Scientist: The surface in question is a patch of strands and loops, with some helix, on a YdhG-like domain-containing protein from Hyphomicrobiales, and an 86-residue minibinder covers it.

The target sequence is MPDAETATAQIDAHIEALAPAFREAMQHLRAVIRAAAPEAEEIITYAMPGIGLEGPLVSYCAFKTHCSLFPMGNSVFTGMEDEIAPWRTSKGTLQFTPDAPLPDALVIRIVKARIAENIARTAQRKARRRSPKA

The binder starts as QEKNYSYDIAKISENTFVAEIPAGEDAALLENKDGKVRVLLLDQDDFEDDIEFDAKDASSSISGYSEDLQEAIIEILEKEGLIPSQ

A model of the two together, with the target as the first chain:
Amino acid sequence: MPDAETATAQIDAHIEALAPAFREAMQHLRAVIRAAAPEAEEIITYAMPGIGLEGPLVSYCAFKTHCSLFPMGNSVFTGMEDEIAPWRTSKGTLQFTPDAPLPDALVIRIVKARIAENIARTAQRKARRRSPKA
Amino acid sequence: QEKNYSYDIAKISENTFVAEIPAGEDAALLENKDGKVRVLLLDQDDFEDDIEFDAKDASSSISGYSEDLQEAIIEILEKEGLIPSQ
Repeated sequence: MPDAETATAQIDAHIEALAPAFREAMQHLRAVIRAAAPEAEEIITYAMPGIGLEGPLVSYCAFKTHCSLFPMGNSVFTGMEDEIAPWRTSKGTLQFTPDAPLPDALVIRIVKARIAENIARTAQRKARRRSPKA
Repeated sequence: QEKNYSYDIAKISENTFVAEIPAGEDAALLENKDGKVRVLLLDQDDFEDDIEFDAKDASSSISGYSEDLQEAIIEILEKEGLIPSQ
């Protein structure tokens, strides 16, 4: 049963197993992500909770000492480098803790940027298949 | 002397973990299904960076990574029971 229903159940199980502060932080992050992408489906990607629309948008996971958001795109942070700096630990990772969470507006901005990237990529692929290369 | 690697880890299932490793990129998916071990570095959209090998061949199979990353991955795999301890 590798479909959206099993992904939601797997994400439920991941979050339910967490210590209370991490559970609440992850429940909140999940809700903000889903609200930013109401047409998207929950997925499991890299074995982590995630959400997809025209491909993976973001994934996220609770670790022992922090939580991470992985935007799954190469250039989604372009133009927001200063805004993400307090949480950025690598090229593609934002880390946070329950007592210092990612701002909701930042999460929403990232998810919407990823939606735009995936839609553009799909449109480009469809245009290339329809265009003769003569 | 051997370095003690700090890492942070999430157990996803009995045989599947995600680790954030200081010597690595963003994170690594570490999985053993039926004796086949999979190591996938979460390097943006690049799915061609994953490695799959028999659990008994772990040390020889990851020799393409940096030495610190190899040691960290082997330590994690052993500690979490994804390959045999030696």

Colleague: The structures and the effects on binding are all computational predictions, not experimental measurements.

Scientist: What does E20P do, in the binder's second strand?

Colleague: It ranks lower than the starting design, our baseline. Neither has a reliable pose on the target, so contacts cannot explain the difference.

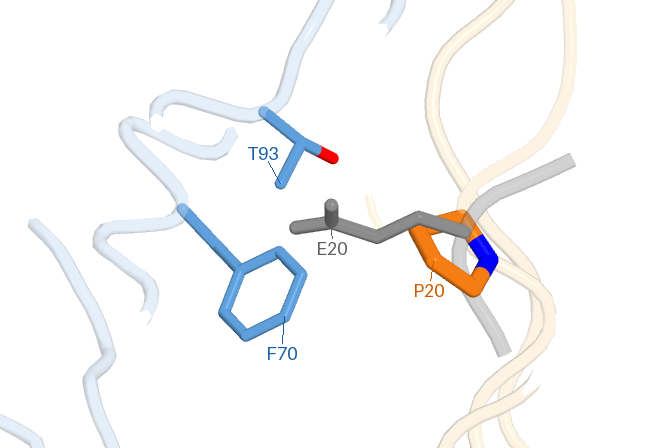
E20P near target Phe70 and Thr93, with the old binder overlaid on the new pose, the old side chain gray, the new one orange and target residues blue. These views use one predicted model apiece and draw its polar contacts as dashes; the discussion ignores those that don't recur across predictions.

Scientist: And D8L, in the first strand?

Colleague: It is predicted to be deleterious. The binder's placement stays uncertain, leaving no contacts to interpret.

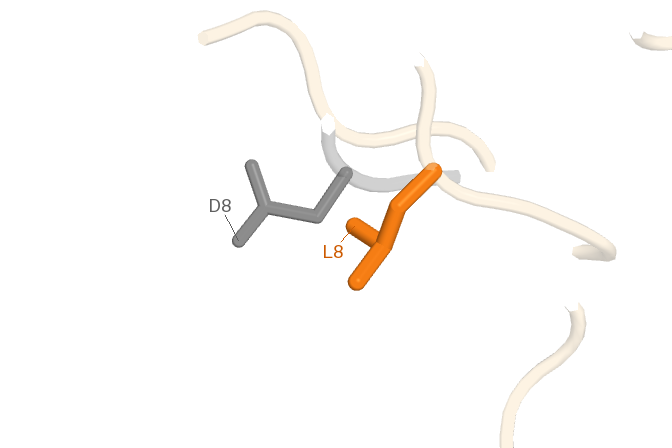
D8L, with the old binder overlaid on the new pose and no target residue close enough to draw.

Scientist: How about D8S?

Colleague: This is computed to be favorable and becomes the baseline. A credible pose emerges, with Ser8 against target Phe63. Leucine also removes the charge without helping, so serine's small size or hydroxyl may be what matters.

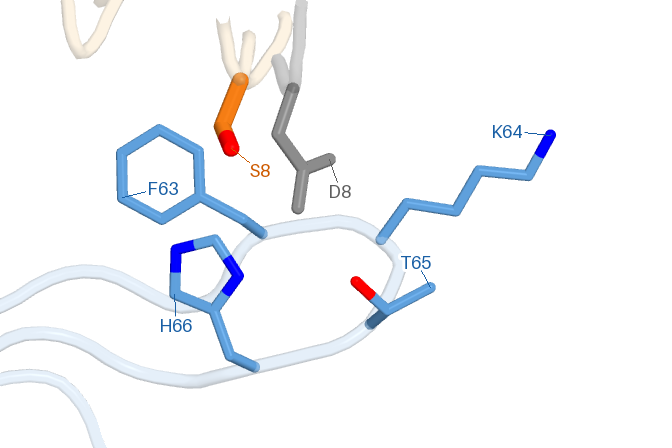
D8S beside target Phe63, Lys64, Thr65 and His66.

Scientist: With Ser8 in place, what does E20I do?

Colleague: It is predicted to be severely damaging. Binder Glu20 lies against target Phe63, His66 and Phe70 and hydrogen-bonds to His66, Ser68 and Gln95. Isoleucine cannot make those bonds, and it branches right next to the backbone, which may fit poorly here. The mutant has no dependable pose.

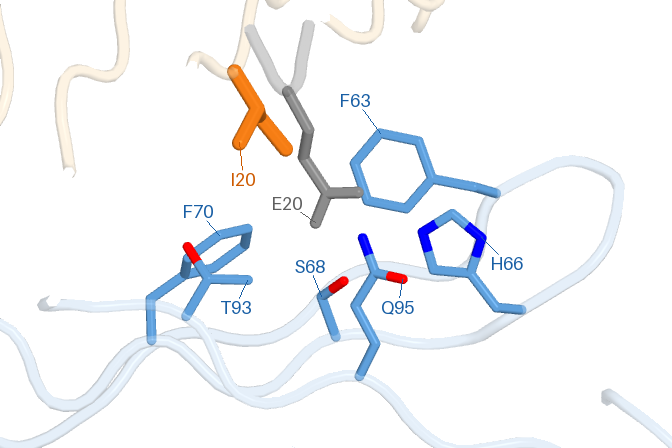
E20I overlaid on the baseline pose, with target Phe63, His66, Ser68, Phe70, Thr93 and Gln95.

Scientist: What about E25D, in a binder loop?

Colleague: The mutant ranks far lower. Glu25 only grazes target Ser90 and Lys91, yet shortening it while keeping the charge leaves the pose unresolved. Such faint contacts do not explain so large a loss.

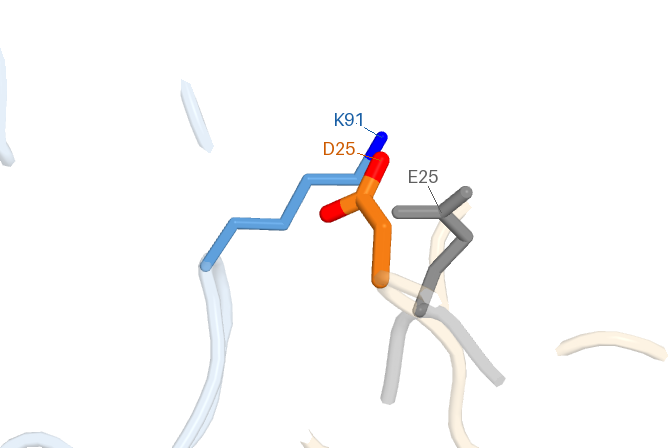
E25D overlaid on the baseline pose, near target Lys91.

Scientist: And S61E, in the binder's first helix?

Colleague: It is predicted to be neutral, so the baseline stays. Neither side chain touches the target consistently. Binder Asp46 gains a salt bridge to target Arg121, with no clear net benefit.

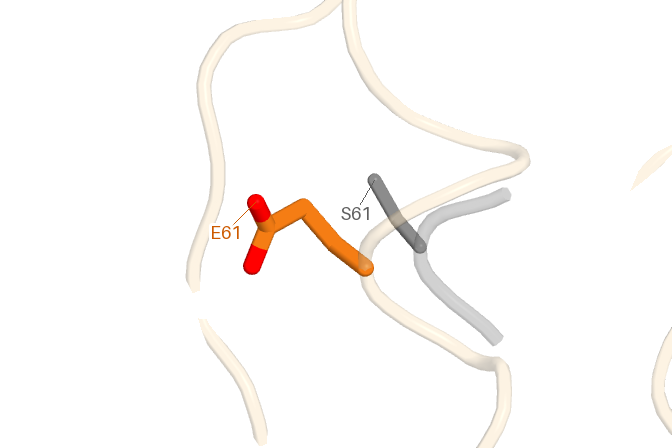
S61E, with no target residue close enough to draw.

Scientist: How does E20P fare in the Ser8 background?

Colleague: It is predicted to destabilize the complex greatly. The pose becomes uncertain, and Glu20's packing and hydrogen bonds go with it. Proline also lacks a backbone NH and may distort the strand.

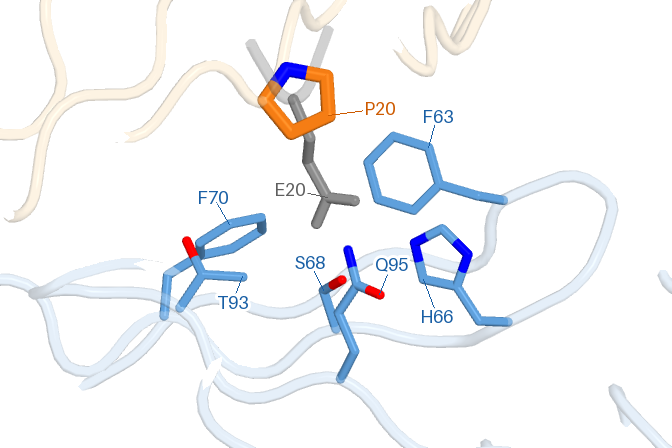
E20P overlaid on the baseline pose, with target Phe63, His66, Ser68, Phe70, Thr93 and Gln95.

Scientist: And E20R?

Colleague: That is computed to be highly unfavorable, again with no trustworthy pose. Arginine is long and positively charged, and may be hard to accommodate where glutamate sits among target Phe63, His66 and Phe70.

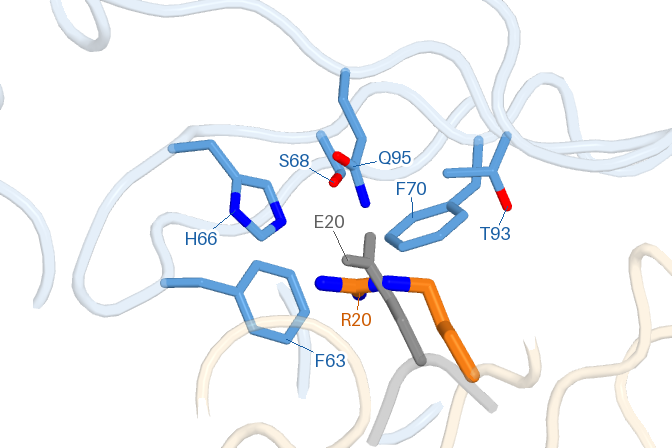
E20R overlaid on the baseline pose, with target Phe63, His66, Ser68, Phe70, Thr93 and Gln95.

Scientist: What happens with E25W in the loop?

Colleague: It is predicted to be tolerated, with no real gain, and is not kept. Trp25 gives up glutamate's light touch on the target. Binder Gln44 and Asp45 pick up packing and a salt bridge, respectively, with target Lys91, while binder Leu42 leaves target Met48. Position 25 apparently need not be acidic.

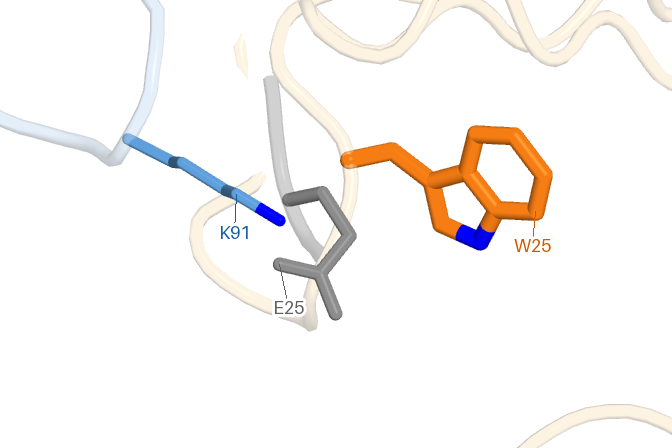
E25W near target Lys91.

Scientist: What about E31Y, in the third strand?

Colleague: It is predicted to be advantageous and joins Ser8 in the baseline. Neither glutamate nor tyrosine holds a lasting target contact here, so the benefit looks indirect. The pose shifts: binder Leu30 settles against target Tyr46 and Ala47, and binder Asp26 against Ser90. Meanwhile binder Ile12, Ala27 and Leu29 lose contact with target Ala47, Phe70 and Tyr46, respectively.

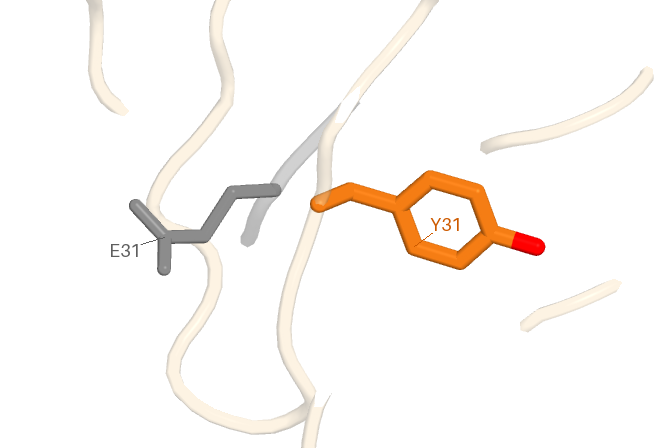
E31Y, with no target residue close enough to draw.

Scientist: And T16V, in the second strand?

Colleague: It ranks much lower. Thr16 just brushes target Ala47, whereas valine, with a methyl in place of the hydroxyl, presses against Tyr46 and Ala47. But the binder moves, and its Ser8, Glu20 and Asp26 lose their packing on target Phe63, Phe70 and Ser90, respectively. Those losses may outweigh the gains around Tyr46.

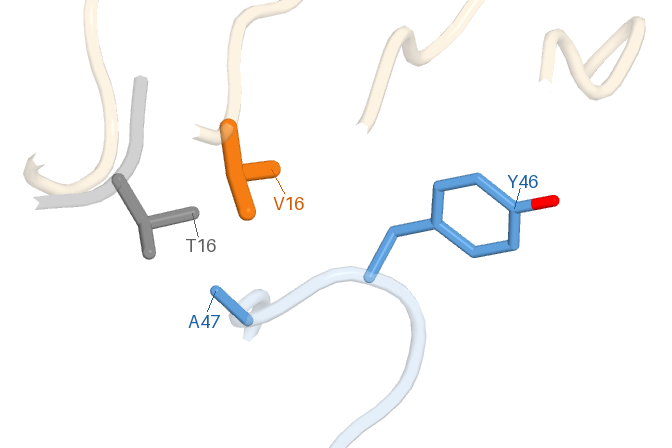
T16V beside target Tyr46 and Ala47.

Scientist: What does L40F do, in the fourth strand?

Colleague: The substitution is predicted to be strongly deleterious. Both side chains rest on target Tyr46, so the ring adds no partner. Despite some new packing elsewhere, binder Asp26 loses its hydrogen bonds to target Ser90 and the Gly92 backbone. The extra bulk may disturb the fit at that loop.

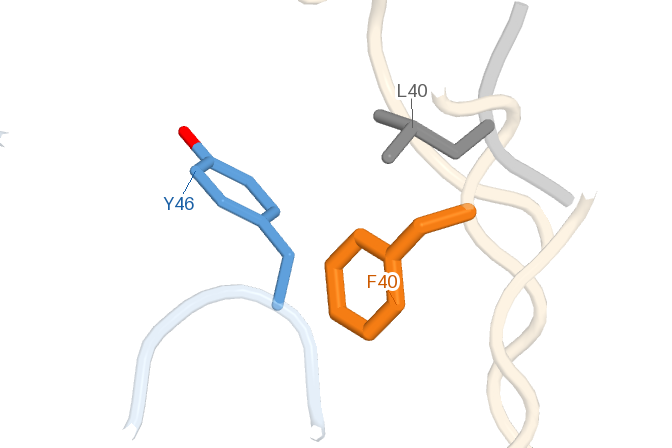
L40F beside target Tyr46.

Scientist: How about A10L, in the first strand?

Colleague: It is computed to be unfavorable. Leucine meets target Phe63 as alanine does, but the pose changes. Binder Ile12 gains target Ala47 and Met48, while binder Ser8 and Glu20 both lose Phe63. A larger side chain may crowd its neighbors off that ring.

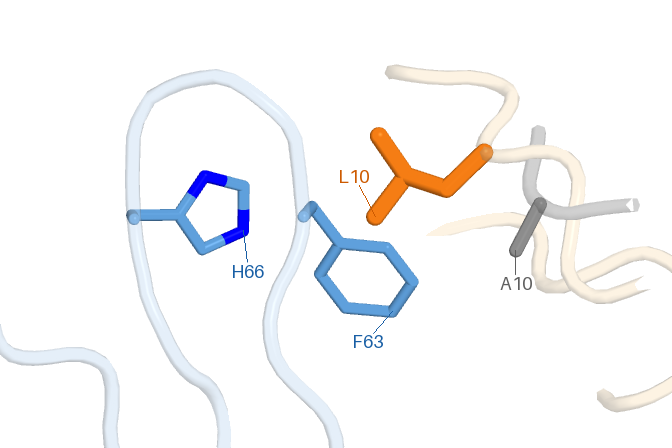
A10L near target Phe63 and His66, with the old binder overlaid on the new pose.

Scientist: And L30I, in the third strand?

Colleague: It is predicted to be very damaging. Leu30 nestles against target Tyr46 and Ala47, and its isomer yields no convincing pose. The two are similarly hydrophobic, so the position of the branch probably matters.

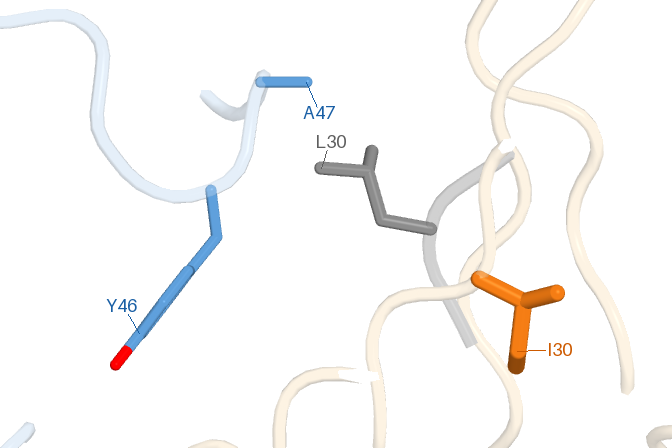
L30I beside target Tyr46 and Ala47.

Scientist: What about A10Y?

Colleague: This mutant ranks lower. Tyrosine keeps alanine's contact with target Phe63 and reaches His66 too, but the binder shifts. Its Ser8 and Glu20 again come off Phe63, and Glu20 loses its hydrogen bond to His66. As with leucine, bulk seems to cost more than it brings.

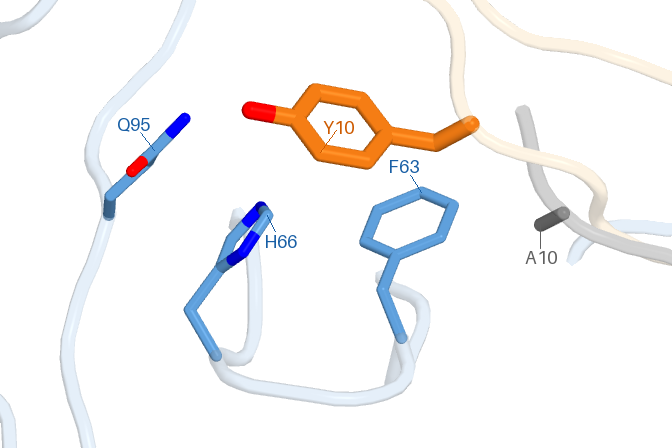
A10Y near target Phe63, His66 and Gln95, with the old binder overlaid on the new pose.

Scientist: And E20L, back in the second strand?

Colleague: It is predicted to be greatly beneficial and becomes the baseline. Leucine gives up glutamate's hydrogen bonds but keeps the packing on target Phe63 and Phe70. The pose adjusts, bringing binder Ile12 against target His14, Met48 and Pro49, while binder Val18 leaves Phe63 and binder Asp26 leaves Ser90. An uncharged side chain plausibly suits the two aromatic rings. Shape probably matters too, given isoleucine's result, although that comes from the background without Tyr31. Like glutamate, leucine is unbranched at its first side-chain carbon.

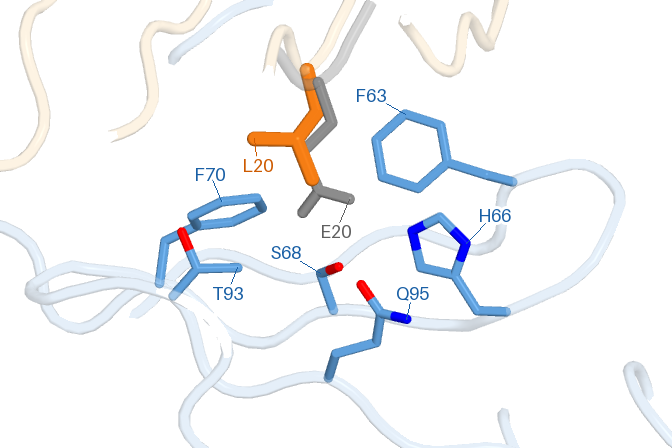
E20L with target Phe63, His66, Ser68, Phe70, Thr93 and Gln95.

Scientist: Which design comes out best overall?

Colleague: The one carrying D8S, E31Y and E20L. It ranks far higher than the start, and its interface is predicted with confidence.

Its sequence is QEKNYSYSIAKISENTFVALIPAGEDAALLYNKDGKVRVLLLDQDDFEDDIEFDAKDASSSISGYSEDLQEAIIEILEKEGLIPSQ

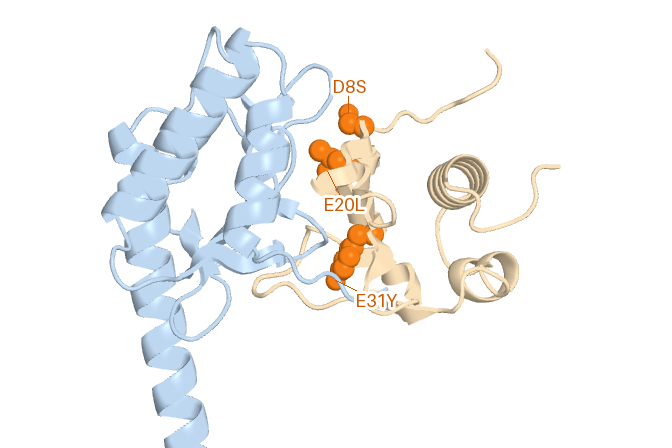
The whole final complex, with the target pale blue, the binder pale orange and side chains that differ from the start as orange spheres.

Scientist: So what does this target want from a binder?

Colleague: The predictions favor well-fitted, largely nonpolar strand residues over its exposed rings. Target Phe63 takes small side chains at binder positions 8 and 10, serine and alanine, along with Leu20, which also covers Phe70. The target stretch from Tyr46 to Pro49 is met by binder Ile12, Thr16, Val18, Leu29, Leu40 and Tyr31, which does make contact in the final pose.

A binder loop supplies the rest. Its Leu42, Gln44 and Asp45 use their backbones to hydrogen-bond with target Asn74, Ser75 and Gly92, Asp46 pairs with target Arg121, and Phe47 tucks against target Tyr46, Pro71, Met72, Gly73 and Gly92. No substitution probes that loop, so its role rests on modelled contacts alone.

The predictions argue against bulk at binder positions 10 and 40, leucine at 8, valine at 16, aspartate at 25, isoleucine at 20 or 30, and proline or arginine at 20. They favor matching shape over simply adding hydrophobic surface.